The target was a SUKH-3 immunity protein from a Flavobacterium toxin-antitoxin system. Nothing here was measured: every structure and every outcome is a prediction.

Target sequence: MNNYYESSYLTWELTPNKNLEFITAVFEHLEYLEENEVNTWKHAETSDYYFQQRPIGGDRPFPILDATLLATDLQAILSSHDLAPEGEIVFVKDQQLDNYRHQIQEASCFSNPSYAIFFSSENNIVKRIWFDYDEGHSVESNRLAMAGLLHHLGEKYALVLVDWYEKRAIDLSNKEATLQYLKDTSPKTV

Starting binder sequence: GTYWQMRILLVNEEGDALFEIIVNAATLATILRVKEMFTNRARRIAATYDEPLTPEVYIREKEARN

The two are predicted to dock like this:
């Protein structure tokens, strides 16, 4: 069991499709908050930064994965898609120091050079699944492989992919929609 | 390559994080320039909750995955 920051899933997480109505309501709430930021709204079109925000944790409306998904079954699926378990991630020493221990989560990570899938579990029941990839380095063969994995999980466990940056939810049991989403989020070269 | 990330968490008295803001930039200078603005944004969001939330700000350098 390795320790990871939850911030590793900046944009992308998986949740049961039964949470879709709840996720949509959260997207609407986030848009309401953005529309009501008078005088503090940031213009991102020419900015040298980007941001996202979302509710997480607690009894708030953020969904908790409650499918009976066994961690041993998930690991087998990830391995069948050529992902391998990854060791502990060591943080860079020249970061601004604070008490990171409150932010470290025990999780498993399976990865290849292009992307990483993270999950947390309790008593062999998966509680959360998220992933991290660099959109700027995605090539077509990697997108096809990632789509195959995401679709496999979505079809087997009735999952949607939540994109908190674009405020989109993708039905992963629909292979064509999964492929199209990944193509749409590919970076454009100048 | 590397980039800089600021993560702002709204944390309740039990230590549970209920909301997050993530800001990514190429340089630390950019993060520090916008830190106050996003911290104030977090405080405004915290005011929409029915329990007290405290912003916690974390800034770190990250390596982009290939």
């Amino acid at each position: 069991m390795n320790n990871y920051y939850e911030s590793s899933y900046l944009t992308w997480e998986l949740t049961p499709n039964k949470n879709l109505e709840f996720i949509t309501a959260v997207f609407e709430h986030l848009e309401y908050l953005e529309e009501n930021e008078v005088n503090t709204w940031k213009h991102a079109e020419t900015s040298d930064y980007y941001f996202q925000q979302r509710p997480i944790g607690g009894d708030r409306p953020f969904p908790i994965l409650d499918a009976t998904l066994l961690a041993t079954d998930l690991q087998a699926i990830l391995s069948s898609h050529d992902l391998a378990p990854e060791g502990e991630i060591v943080f860079v020493k020249d970061q601004q120091l604070d008490n990171y221990r409150h932010q470290i989560q025990e999780a498993s990570c399976f990865s290849n050079p292009s992307y990483a899938i993270f999950f947390s579990s309790e008593n062999n029941i998966v509680k959360r699944i998220w992933f991290d990839y660099d959109e700027g380095h995605s090539v077509e063969s990697n997108r096809l492989a990632m789509a195959g994995l995401l679709h496999h999980l979505g079809e087997k466990y009735a999952l949607v992919l939540v994109d908190w940056y674009e405020k989109r939810a993708i039905d992963l049991s629909n292979k064509e929609a999964t492929l199209q989403y990944l193509k749409d989020t590919s970076p454009k070269t100048v | 390559g590397t980039y800089w990330q600021m993560r702002i968490l709204l944390v309740n008295e039990e230590g549970d994080a209920l909301f997050e803001i993530i800001v990514n930039a190429a340089t630390l200078a950019t993060i520090l320039r916008v830190k106050e603005m996003f911290t104030n944004r977090a405080r405004r969001i915290a005011a929409t909750y029915d329990e007290p939330l405290t912003p916690e700000v974390y800034i770190r350098e990250k390596e982009a995955r290939n």

The 66-residue minibinder paired its second strand with the target's exposed strand edge, hydrogen-bonding backbone to backbone at target Y50, Q52, R54 and I56. Its helix lay alongside, against target E37, D48, Y49 and F51, while its first and third strands reached target Q103 and Y100. All swaps were in the binder, and each design was built on and compared with the incumbent, the best so far.

## Design 1

L18R with D50S left predicted affinity about level, and the incumbent stayed. Strand position 18 kept its backbone hydrogen bond to target I56, which needs no particular side chain, and arginine added contact with target G58. Loop position 50 had no lasting contact either way.

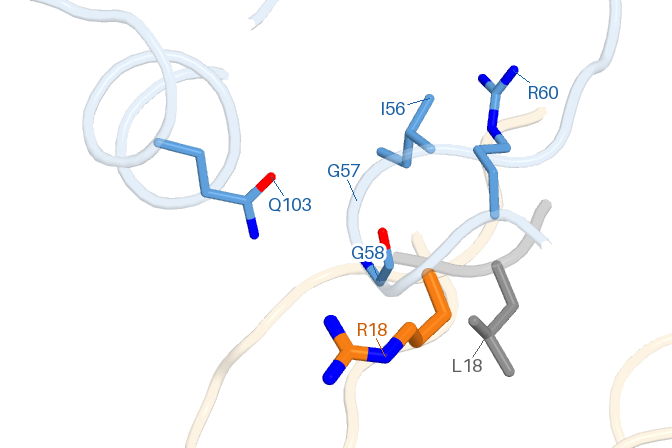
L18R near target I56, G57 and G58, with the old side chain gray, the new one orange and target residues blue. These views use one predicted model apiece and draw its polar contacts as dashes; only those that persist from model to model count as bonds in the text.

## Design 2

F19V, V34G and N66K were predicted to be severely damaging. No reliable pose emerged. F19 had rested against target L30, Q53, R54 and P55, and helical V34 against target Y49; smaller residues probably left both sites underfilled, and glycine also destabilizes helices. Terminal N66 had been marginal.

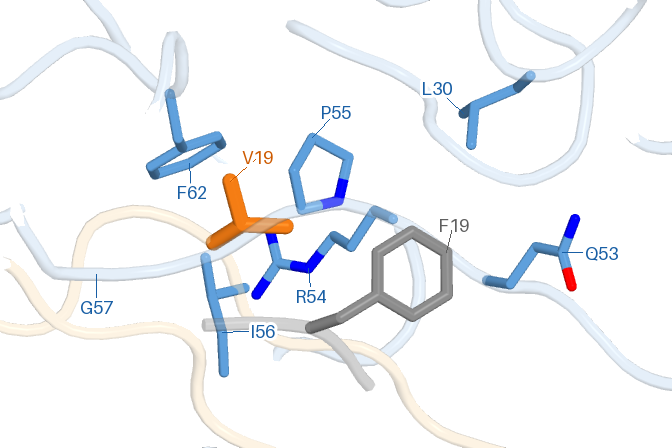
F19V laid onto the incumbent's pose, beside target L30, Q53, R54 and P55.

## Design 3

L18E and A26R were predicted to be tolerated, without displacing the incumbent. E18 bonded through its backbone to target G57 as well as I56, and loop R26, like alanine, only grazed target D48. Position 18 had now accepted either charge, suggesting that its backbone mattered most.

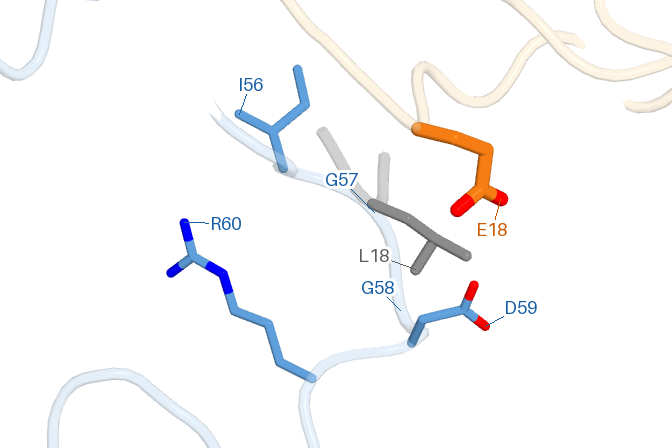
L18E beside target I56, G57 and G58.

## Design 4

With L9F, F19E and E20R, predicted affinity decreased. The pose was uncertain, but the old contacts suggest reasons: E19 put a charge where a ring had packed, and R20 replaced the salt bridge to target R54 with a like charge. L9 had touched target Q103.

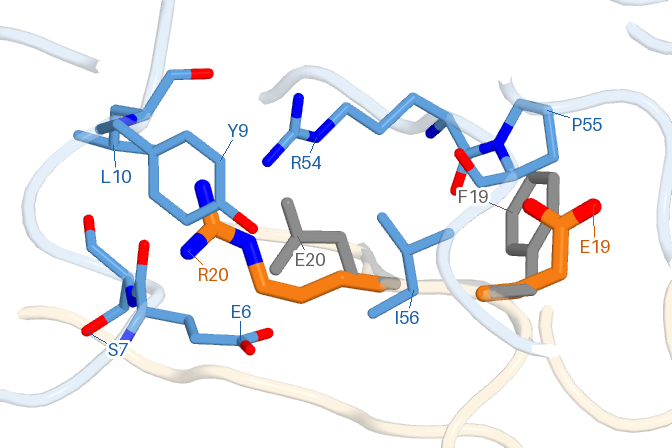
E20R and F19E laid onto the incumbent's pose, near target R54, P55 and I56.

## Design 5

L9K, A17L and R41F were predicted to be damaging, and the binder could not be placed reliably. Phenylalanine could reproduce neither R41's salt bridge to target E37 nor its hydrogen bond to target Q53. Added charge by target Q103, or loop bulk against target I56, may also have contributed.

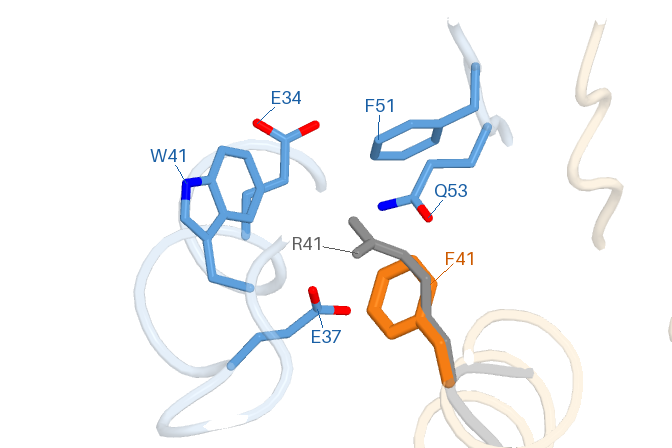
R41F laid onto the incumbent's pose, near target E37, F51 and Q53.

## Design 6

Predicted affinity fell with T30Y, Y49Q and A64H. No dependable pose resulted. Helical T30 had hydrogen-bonded to target D48 and nestled against target Y49, where tyrosine may be too large. Binder loop residues Y49 and A64 had only skimmed the target.

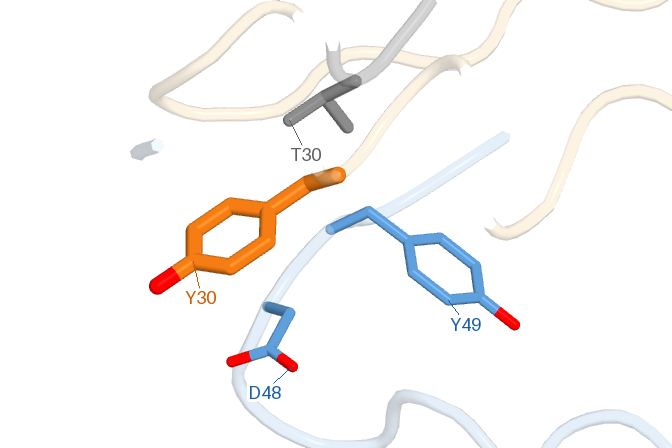
T30Y beside target D48 and Y49.

## Design 7

N24Q with R65Y made little predicted difference, so the incumbent remained. Glutamine preserved the strand's hydrogen bonds and packing with target Y50. Loop Y65 gave up arginine's salt bridge to target E86 and hydrogen bond to target N112, so these appeared dispensable.

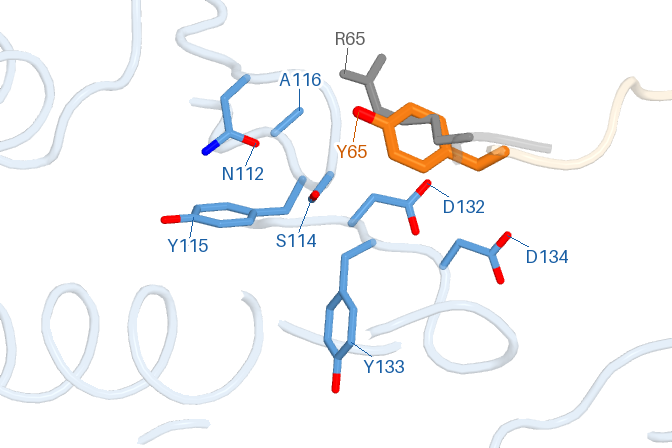
R65Y near target N112, D132 and D134.

## Design 8

I22Y and F38Y decreased predicted affinity and left the pose unresolved. I22 had paired with target Q52 and touched target L10, while helical F38 had packed against target Y49 and F51. Tyrosine may have crowded the first site or buried a hydroxyl in the second.

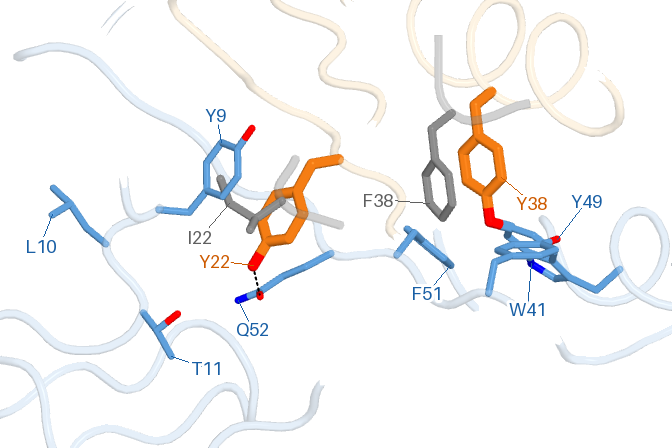
I22Y and F38Y near target L10, Y49, F51 and Q52.

## Design 9

E51Q and R65H were predicted to be tolerated, and the incumbent held. Loop position 51 stayed clear of the target. H65 traded arginine's polar links for packing on target Y5, again suggesting a permissive position.

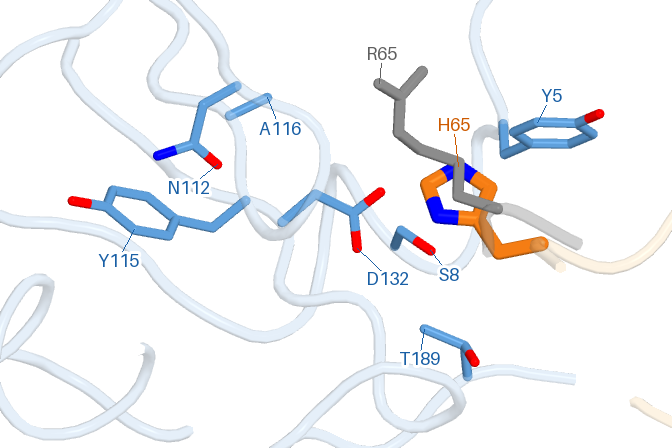
R65H near target Y5, N112 and D132.

## Design 10

For E20P with T30Q, predicted affinity dropped steeply. There was no trustworthy pose. Proline lacks both the amide hydrogen used in strand pairing and the charge that had engaged target R54. Glutamine may also have fitted poorly in T30's place by target D48.

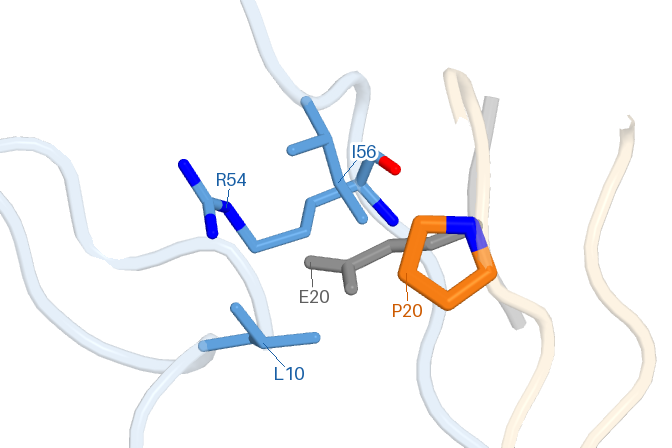
E20P beside target L10, R54 and I56.

## Design 11

Q5H and L9V, both in the first strand, left predicted affinity essentially unchanged and were not kept. H5 gained a hydrogen bond to target Y100, while the shorter V9 lost its packing on target Q103. The effects may have been small or offsetting.

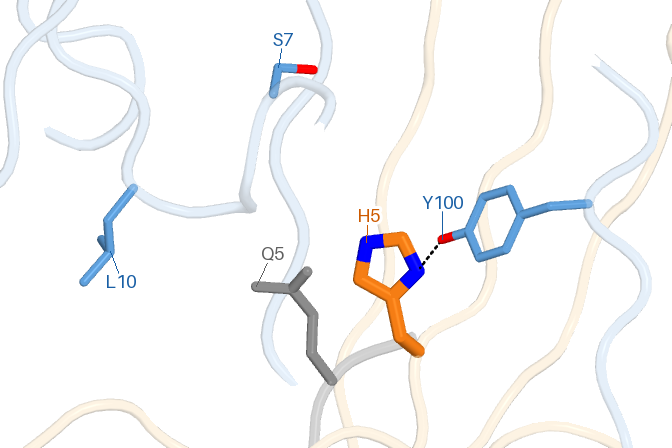
Q5H near target S7, L10 and Y100.

## Design 12

L18R with R60Q increased predicted affinity greatly, making this the incumbent. R18 kept the backbone bond to target I56. In the third strand, R60 had packed on target Y5 and Y100, whereas Q60 merely brushed target Q96. Elsewhere, binder L9 reached target Y100, Y3 met target V190, and R41 added a salt bridge to target E34.

Since L18R had made little difference in design 1, the shorter, neutral Q60 may have let the binder settle better, though it was never tested alone.

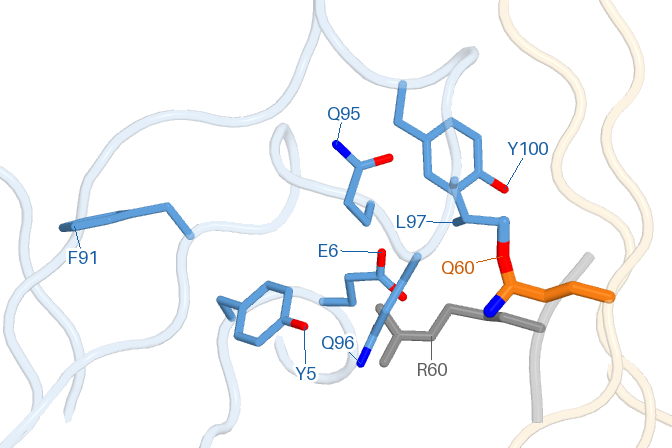
R60Q near target Y5, Q96 and Y100.

## Design 13

N40D and K62Y were predicted to be strongly damaging. Helix position 40 made no steady contact before or after. Third-strand Y62 reached target Y5, where lysine had been free, and binder Y3 lost target V190. These modest changes do not explain so large a fall.

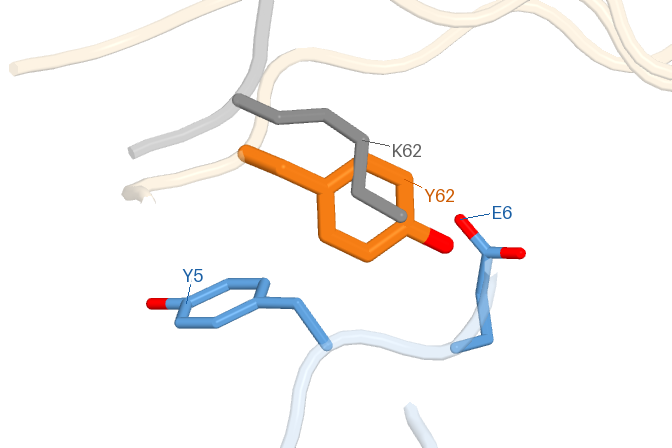
K62Y beside target Y5 and E6.

## Design 14

Pairing T39V with K62Y had little effect on predicted affinity, and the incumbent stood. Helix position 39 remained off the interface. The pose shifted and Y62 now lay against target F91, so the ring's placement seemed to depend on context.

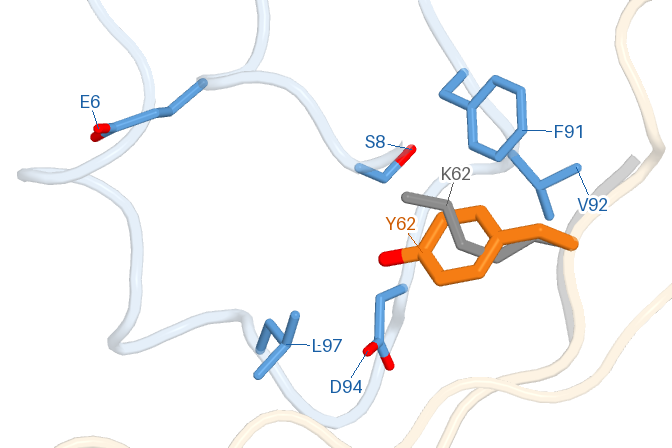
K62Y near target F91, D94 and L97.

## Design 15

F19R, V23I and F38L sharply decreased predicted affinity. No convincing pose was found. Arginine put a positive charge in the ring's place beside target R54, and the other swaps reshaped the hydrophobic cover over target Y49 and F51. Any of them could have contributed.

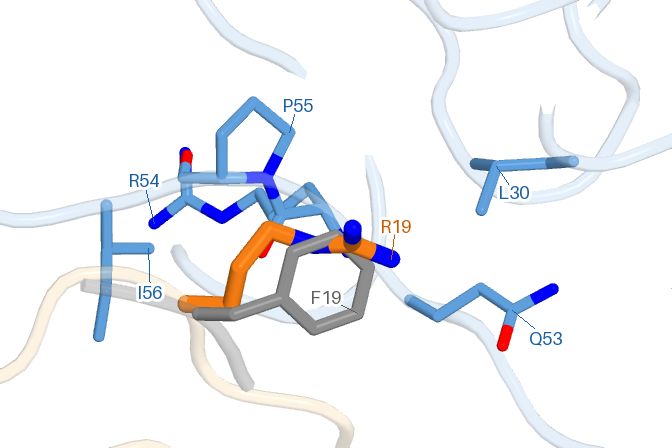
F19R laid onto the incumbent's pose, near target L30, R54 and P55.

## Design 16

D16E with N40D was predicted to be advantageous and became the incumbent. Loop E16, like aspartate, only grazed target Q103. Previously free, position 40 now packed on target W41, as did binder E36, although R44 lost target E37. Closer seating of the helix may explain the gain, but D40 had made no such contact in design 13.

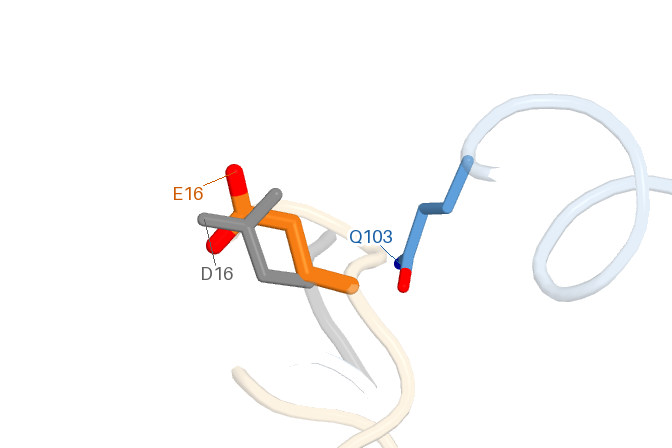
D16E beside target Q103.

## Design 17

A26P, K62Y and E63P raised predicted affinity, and all were carried forward. Loop P26 turned a glancing contact with target V190 into packing. Y62 lay against target D94, where lysine had just brushed target S8, and P63 stayed off the target. Binder R7 moved from target L97 to Y100, and A17 gained target H102. The prolines may have stiffened the binder and helped seat the tyrosine, but no swap was isolated.

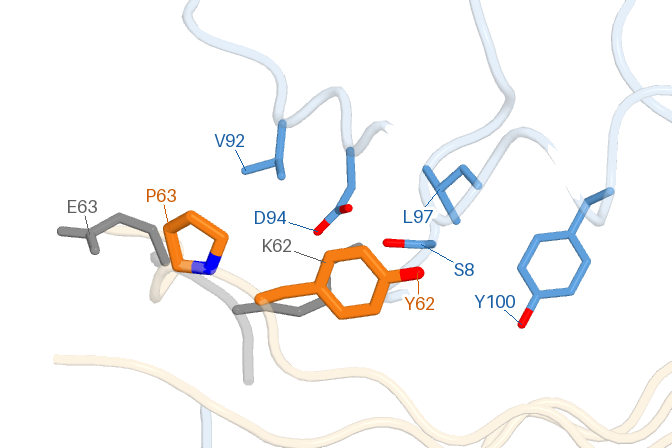
K62Y and E63P near target S8, D94 and L97.

## Design 18

With F19L, R33Q and R41K, predicted affinity decreased heavily. The pose shifted, and L19 retained only target R54 from the ring's former site. Q33 lost arginine's contacts with target H43, T46 and D48. K41 still hydrogen-bonded to target Q53 but no longer formed salt bridges with target E34 and E37. Even these mild-looking swaps seemed to loosen strand and helix together.

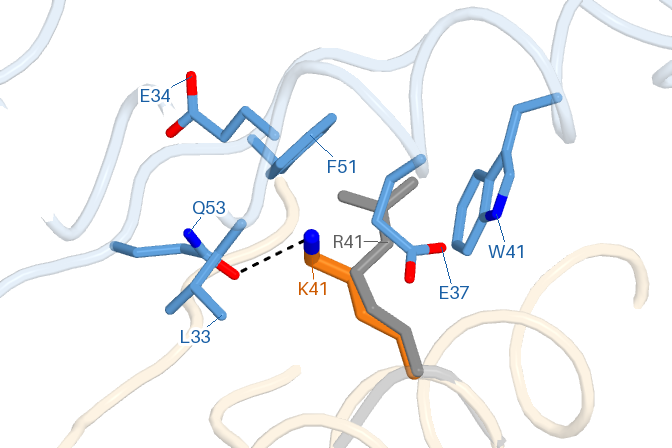
R41K with the incumbent laid onto the new pose, near target E34, E37, W41 and Q53.

## The final design

Design 17 was the best overall, with a confidently modelled interface and far higher predicted affinity than the start. It carried D16E, L18R, A26P, N40D, R60Q, K62Y and E63P.

Final sequence: GTYWQMRILLVNEEGEARFEIIVNAPTLATILRVKEMFTDRARRIAATYDEPLTPEVYIQEYPARN

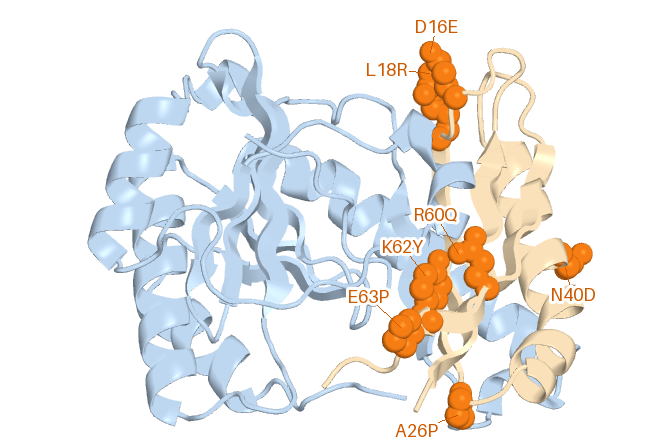
The final complex, with the target pale blue, the binder pale orange and side chains changed from the start as orange spheres.

## What the predictions favor

The predictions favor an unbroken binder strand, positions 18 to 24, paired with target Y50 through I56. They favor phenylalanine at 19, by target L30 and P55, and glutamate at 20, facing target R54. Hydrophobic V23, V34 and F38 cover the target's Y49 and F51 patch, compact T30 bonds to target D48, and arginines at 33 and 41 answer target D48, E34 and E37.

At the margins, the best design had glutamine at 60, proline at 26 and tyrosine at 62, with its helix against target W41. Binder positions 18 and 65 accepted varied side chains.

The predictions argue against proline in the pairing strand, smaller or charged residues at 19, extra bulk at 30, and removing the helix's salt bridges. Because swaps always came in groups, these preferences are inferences, best supported at position 19, where every design that replaced phenylalanine lost predicted affinity.